# Shaping a minibinder against the ATP synthase gamma chain

The target was a bacterial ATP synthase gamma chain, part of the enzyme's rotating central stalk.

Target sequence: MATLRDIRRRINSVRSTQQITKAMKMVAAAKLRKAQEQLLNARPYSFRLGQLLSHVAAKTNRQLHPLLTVREPKNVCYVVVSGDRGLCGSFNSNVIRRTRQEIENQPSEVQVSLIAIGKKGYDHFSRRKYNILERYTNFFDRMKFDHAVEISSRIQQLYLKEELDRVFVIFNEFKSAAVQRVVVEQLLPIQPQLPEYEKYPVDYLYEPSPEKILDEICPKNLNIQIWRILLESYAAEQGARMVAMESATDNAEEMIYDLTLYYNKVRQATITKEIAEIVGGAEALRS

Starting binder, 65 residues: DSFFDDDNNLTPTGEEFLKKAREEDPDEAELVEKMIEVVKSIPDPKEIMKLFEELIEEFLKKQDQ

Computed backbone of the complex, before any changes:
């Protein structure tokens, strides 16, 4: 049976933990709000640039730009986007598990490689028999568009040298503070969407040519897609961390309640026993 | 598991959490270490939370550069 002092100490330790998890939720919430502002700008731009690319590509042969060129998928790369840190529920494990599933679904003749964005994904795959081409870690809290350009440039280089035939990215898409969804998107070859011609003013010209316009916009499209994906993942991580910290805080509150009830029961039993011992001792003296 | 023992010292669970924080982000690990010192030195929960808000604000300013 635990002593009253032991139970009281346990209550105090759980309360101390609860206060730390409350504070960590506040930090994650602040980071999320900042990331949401950036994402509000990136998503519409990413969408509009994709539409422009699709419109121009529809007027040319898709094979005219190397980043649009489709070849037999012999070398497939997965870009896995995780965080650098834990304490975010299943955020990292979900994207890692999805990446393993996607690799396992590839035919055995396909050569699979990885690019790890985030320390958690890198640590997982580097300890196993995976071909990791590149690692990008420890940049999320100071993330700049230049980080997306750097990653994009390396992926483009590999694709243009025909070292990769398909490039997929696997990341947590931000839906809300409480909801994140793991998605798989094809980065390369770029997949043009069917253009909605009536949505674009027809008054602009393809000068000097559709091919030269593609030379400019294909790399920019990849840059902004990667930037959006990095922002999506960061926002999703902060949302997942908020939820994890809130849950930990709530669990601590329930434990404090239960321990307080147990404390009061033990205290009452102790008082009852002490009274019985006093009464019993007094009876013995009367004999 | 609890983060602190009955004497307000880190448990093995608390030590592992702090070790992981140091490995993942030294700046956030410093914040957590300061929070632990505040919890150990100050008995009033309201005062603890006020100090946490100040520490978090300083941490976020460093992140914003």

The site followed a target helix whose nonpolar stretch (I20, A23, M24, M26, V27) lay between R9 at one end and K34 at the other. Beside it were target loops carrying D84, R85, L87 and D141. The binder met this surface with an N-terminal loop and three helices. All structures and changes in binding were computed, and none was checked by measurement.

## The N-terminal loop and helix 2

The short version for the first step, F3M with V32L: likely much better binding. In the binder's loop, M3 lay against target I20, as F3 had. On helix 2, V32 had made no steady contact, whereas the longer L32 just reached I20. Binder N8 also gained a hydrogen bond to target S16. The nonpolar side chains may have fitted better around I20, though neither swap was tested alone. This became the running best.

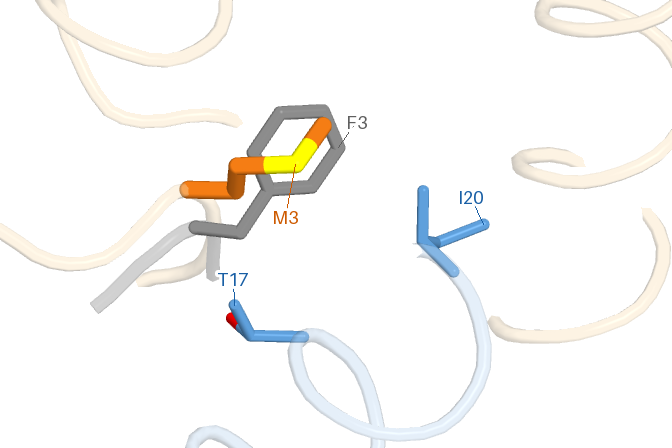
F3M beside target T17 and I20, with the old side chain in gray, the new one in orange and target residues in blue. In every panel, a dashed line is a polar contact in that particular model; some don't hold up in repeat predictions, and the text doesn't count them.

For the D7V and M35D variant, we'd expect binding to be far weaker than the running best's. No reliable complex emerged. Binder D7 had formed a salt bridge with target R9, and M35 on helix 2 had rested on target A23. Placing a carboxylate against that nonpolar surface was plausibly costly, but the effects could not be separated. Both swaps were dropped.

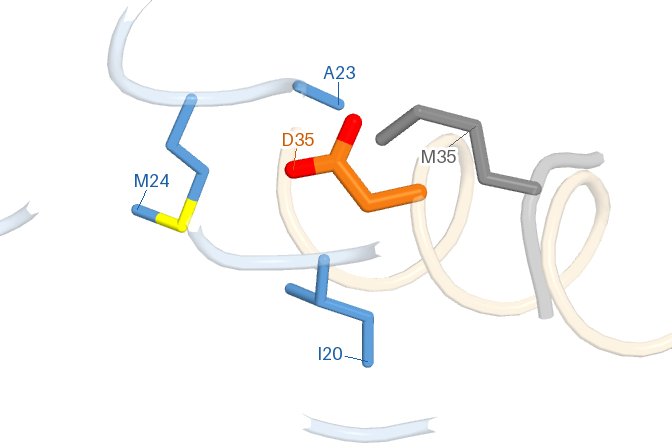
M35D with target I20, A23 and M24.

F4I was set against the running best, and its predicted binding was about the same. Binder F4 had covered target S13, S16, T17 and I20, while the smaller isoleucine kept only I20. The pose shifted: binder M3 moved from target I20 to M24, binder D6 engaged target R10 and S13, and the N8 hydrogen bond and F52's contact with target A23 disappeared. Gains and losses apparently balanced, and F4 stayed.

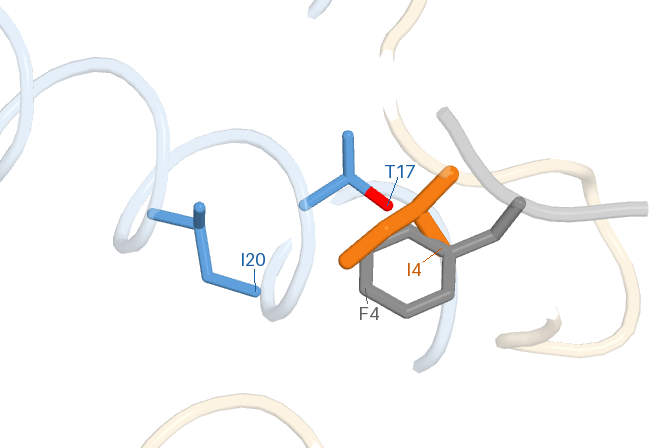
F4I with target T17 and I20, the old binder overlaid on the new pose.

## Polar contacts around the nonpolar core

Adding K20E and I48R to the binder was predicted to make binding tighter. On helix 1, K20 had lacked a steady partner, and E20 came just within reach of target K120, presenting a more suitable charge. On helix 3, I48 had simply leaned on target Q19. Arginine kept that contact and added hydrogen bonds to target S16 and Q19. Binder D6 also paired with target R10, and the backbone at binder P45 bonded to Q19. Either swap could have helped, and both entered the running best.

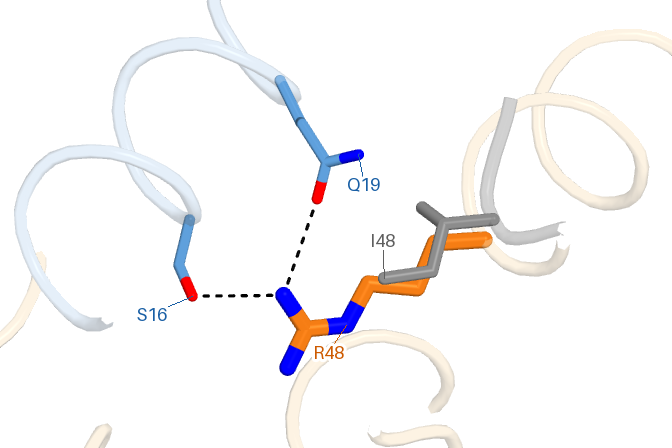
I48R with target S16 and Q19.

The short version for D6R, A21G and Q63R: likely much worse binding. Binder D6 had made a salt bridge with target R10, so R6 set positive against positive. Near the end of helix 3, Q63 had hydrogen-bonded to target D141, whereas R63 sat close to another positive residue, target K31. G21 grazed target R85 as alanine had, but glycine tends to loosen helices. Binder D7 also lost its bridge to target R9. Charge repulsion was a reasonable suspect, and the set was discarded.

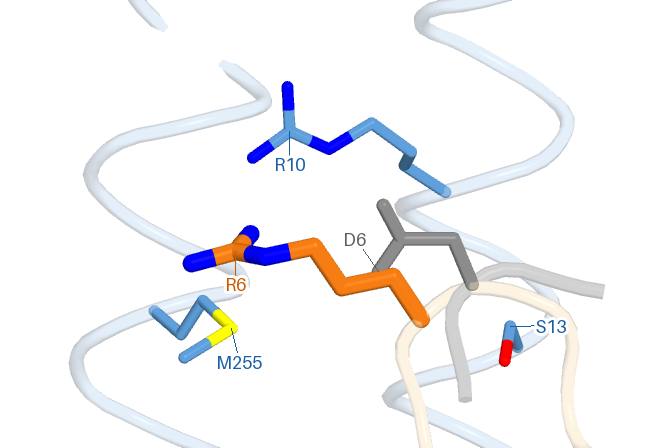
D6R with target R10, S13 and M255, the old binder overlaid on the new pose.

## Helices 2 and 3 along the target helix

For the L32A and E53R variant, we'd expect far weaker binding than the running best's. The model could not place it with confidence. Binder L32 had brushed target I20, and E53 on helix 3 had lain against target M26. Alanine removed nonpolar bulk and arginine reversed a charge, but the contacts did not reveal which mattered. Neither was kept.

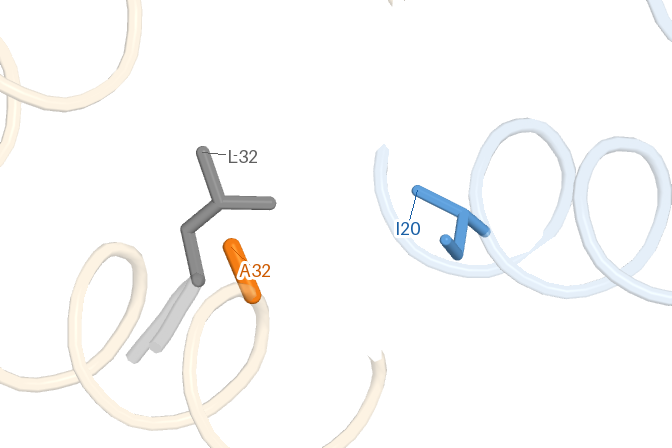
L32A near target I20.

M49W was compared with the running best, and its computed binding was far inferior. Binder M49, on helix 3, had rested against target Q19, and with tryptophan there was no dependable pose to inspect. The old contact did not explain so large a loss, and methionine was retained at this step.

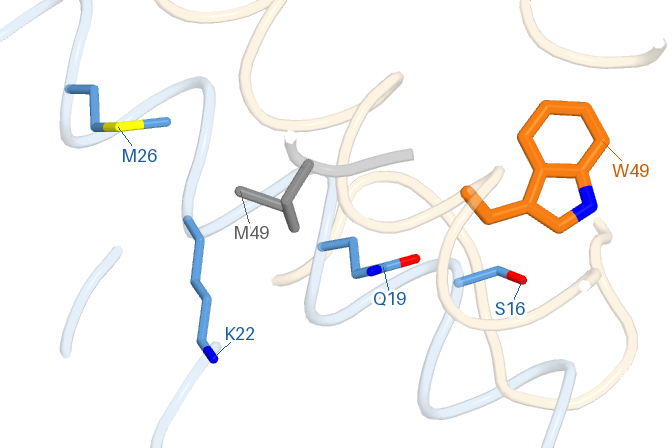
M49W, overlaid on the earlier design's pose, with target S16, Q19, K22 and M26.

## Helix 1 and the target's loops, with swaps elsewhere

Adding D7M, E24M and F52L was predicted to make binding much weaker. Binder M7 only skimmed target R9 and S13, where D7 had made a salt bridge. At binder position 24, methionine lay against target D84, R85 and N138 but gave up glutamate's bridge to target K120. On helix 3, F52 had spanned target Q19, I20 and A23, while leucine reached only Q19. Lost charge pairing and thinner nonpolar coverage may both have contributed. The running best stood.

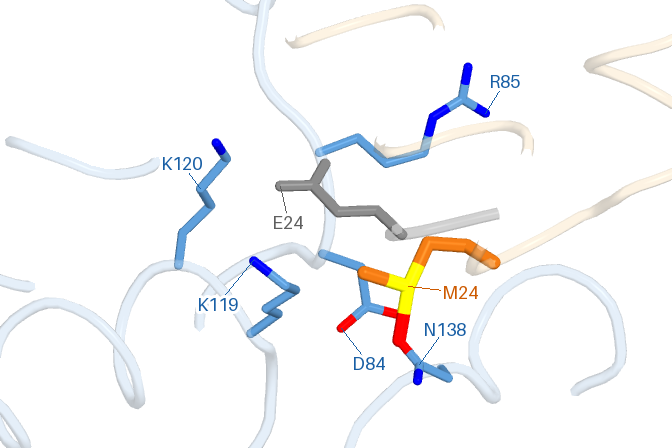
E24M with target D84, R85, K119, K120 and N138.

The short version for A21E, E23S and M49F: likely much worse binding. On helix 1, A21 had lightly touched target R85, and E23 had done the same with target N138. Binder M49 had met target Q19. The variant gave no trustworthy pose, so the cause stayed unresolved and all three swaps were set aside.

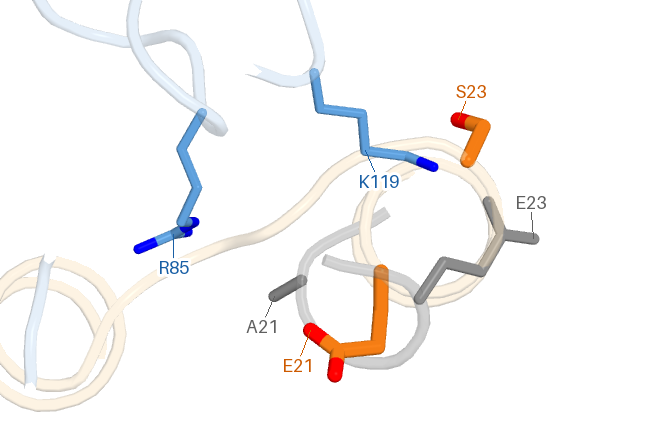
A21E and E23S, overlaid on the earlier design's pose, with target R85 and K119.

For the F4L, F17Y and E24T variant, we'd expect binding to be stronger than the running best's. Binder Y17 kept phenylalanine's contacts with target M24, R85 and L87, added G86, and hydrogen-bonded to R85 and R241. Tyrosine seemed suited to this spot, with a ring for the nonpolar part and a hydroxyl for the polar rim. Binder T24 gave up the bridge to target K120, but settled against target D84 and N138 and hydrogen-bonded to R85.

In the binder's loop, L4 kept only target I20 from F4's wider footprint, M3 left I20, and D5 gained a backbone hydrogen bond to target S13. The three swaps went into the running best, sharing the credit.

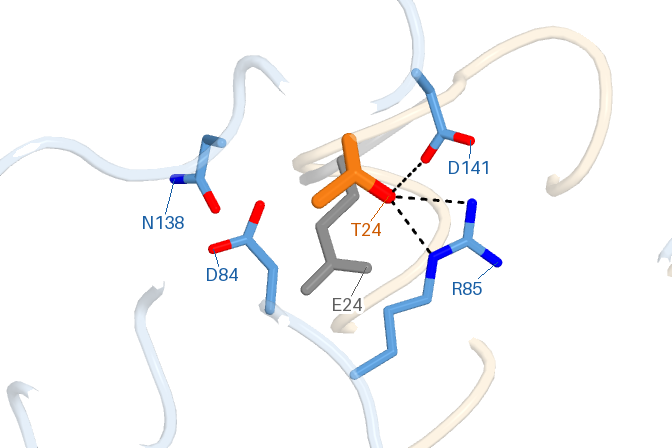
E24T with target D84, R85, N138 and D141, the old binder overlaid on the new pose.

## The N-terminal loop and helix 3

D7E was set against the running best, and its predicted binding was essentially indistinguishable. Binder D7 had paired with target R9, while the longer glutamate found no steady partner. That bridge therefore seemed to contribute little in this design. D7 was left in place.

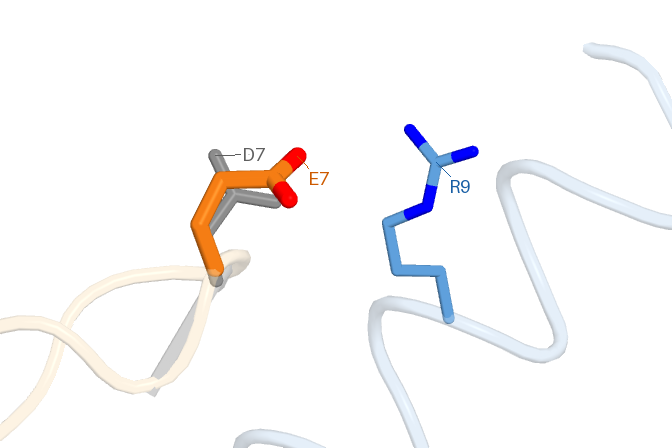
D7E with target R9.

Adding M49W to the current binder was predicted to make binding tighter. Methionine had contacted just target Q19, whereas the broad indole ring stretched across Q19, K22, A23 and M26. Binder R48 no longer leaned on Q19, but the added coverage probably outweighed that. The same swap had fared very badly before F4L, F17Y and E24T were present, so its value appeared to depend on the rest of the binder, in a way the contacts did not explain. W49 joined the running best.

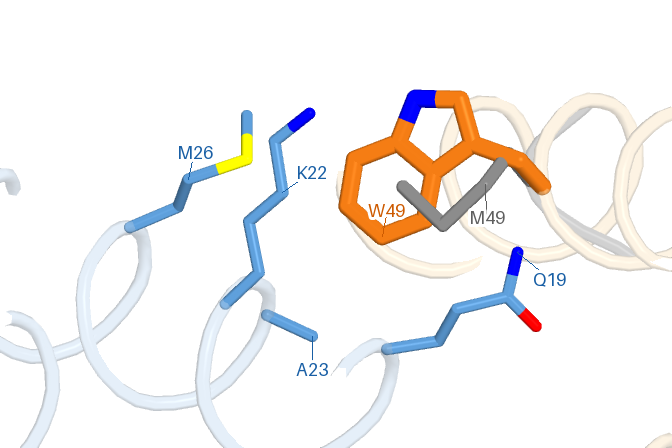
M49W with target Q19, K22, A23 and M26.

## The region around target K31, R85 and D141

The short version for L4A, D25Y and F59H: likely much worse binding. No convincing complex was found. Binder L4 had covered target I20, and F59 on helix 3 had covered target V27. D25, in the loop between helices 1 and 2, had formed a salt bridge with target K31 while lying against the like-charged target D141. Each swap altered an existing contact, so none could be singled out, and none was kept.

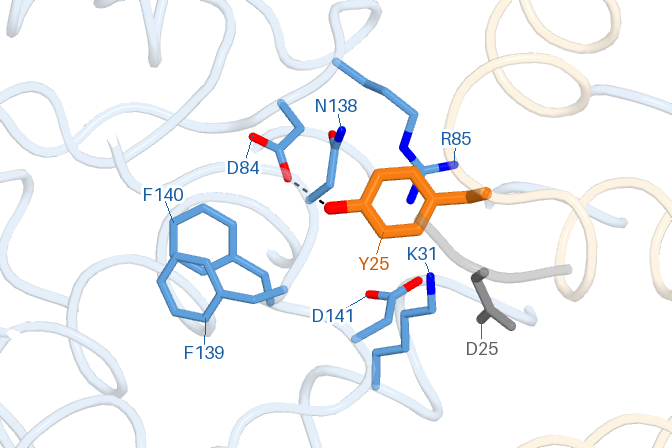
D25Y with target K31, D84, R85, N138, F139, F140 and D141.

For the D6S, D25E and M35L variant, we'd expect weaker binding than the running best's. Binder position 6 touched the target only lightly before and after, and E25 preserved aspartate's contacts, including the bridge to target K31. Binder L35 merely grazed target I20 and A23, where methionine had sat firmly on A23. Binder M3 replaced L4 on target I20, F52 regained A23, and T24 lost its hydrogen bond to target R85. The looser fit at position 35 or that lost bond may have been responsible. The set was dropped.

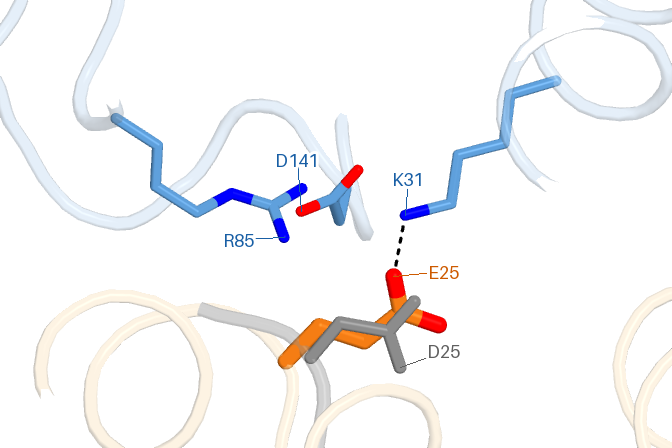
D25E with target K31, R85 and D141.

D25Y alone was compared with the running best, and its computed binding was far inferior. Again the binder could not be placed reliably, so this swap by itself was enough for a large predicted loss. Tyrosine could not form aspartate's salt bridge with target K31, and its ring may have crowded the space beside target D141. D25 stayed.

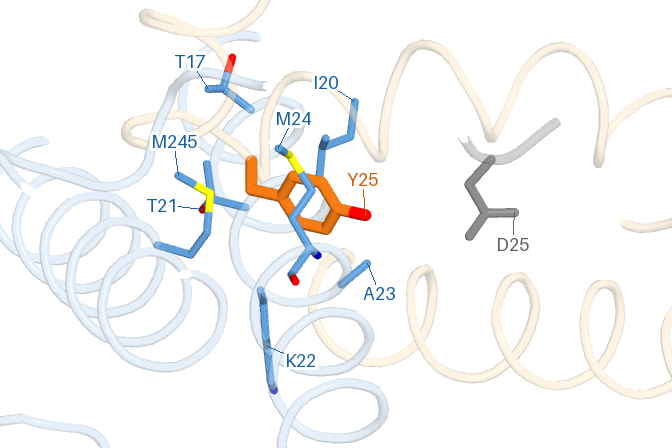
D25Y, overlaid on the earlier design's pose, with target T17, I20, T21, K22, A23, M24 and M245.

Adding A21E alone was predicted to make binding weaker. Binder A21 had only brushed target R85, while glutamate pressed against it and formed a salt bridge. However, binder T24 lost its hydrogen bond to R85, L32 lost contact with target M24, and R48 lost its hydrogen bond to target Q19. Fresh contacts from binder M3, R48 and L60 evidently did not compensate. The new bridge may have disturbed an arginine that was already well engaged. Alanine was retained.

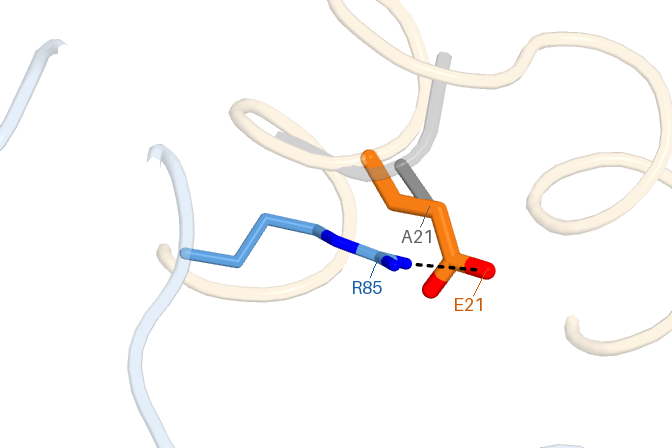
A21E with target R85.

## The assembled interface

The best design overall carried F3M, F4L, F17Y, K20E, E24T, V32L, I48R and M49W. Its modelled interface was confident, and it was predicted to bind far better than the starting binder.

Final sequence: DSMLDDDNNLTPTGEEYLKEARETDPDEAELLEKMIEVVKSIPDPKERWKLFEELIEEFLKKQDQ

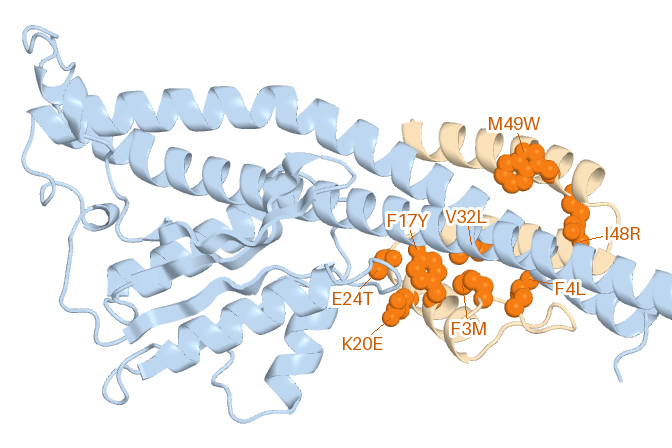
The whole final complex, with the target in pale blue, the binder in pale orange and side chains that differ from the start as orange spheres.

## What the target wanted from a binder

The predictions favored nonpolar coverage of the target helix from I20 to V27, supplied by binder M3, L4, L32, M35, V39, F52, I56 and F59. Variants that shrank L32 or F52, or put a charge at position 35, fared badly, though always alongside other swaps. Tryptophan at binder position 49 gave the only gain traced to a single swap, and did so only in the later background.

Around that core, the predictions favored matched polar groups: binder R48 for target S16 and Q19, Y17 for target L87 and R241, and a small hydroxyl-bearing T24 for target R85 and D141. Acidic side chains suited the basic rim, with binder E16 and E20 facing target K120, D25 facing K31, and E28 facing K31 and R85.

The predictions argued against tyrosine at binder position 25, glutamate at position 21 and, less directly, arginines facing target R10 or K31. A salt bridge was not valuable in itself: losing the one to target R9 changed little, and adding one to R85 came with weaker predicted binding as other contacts gave way.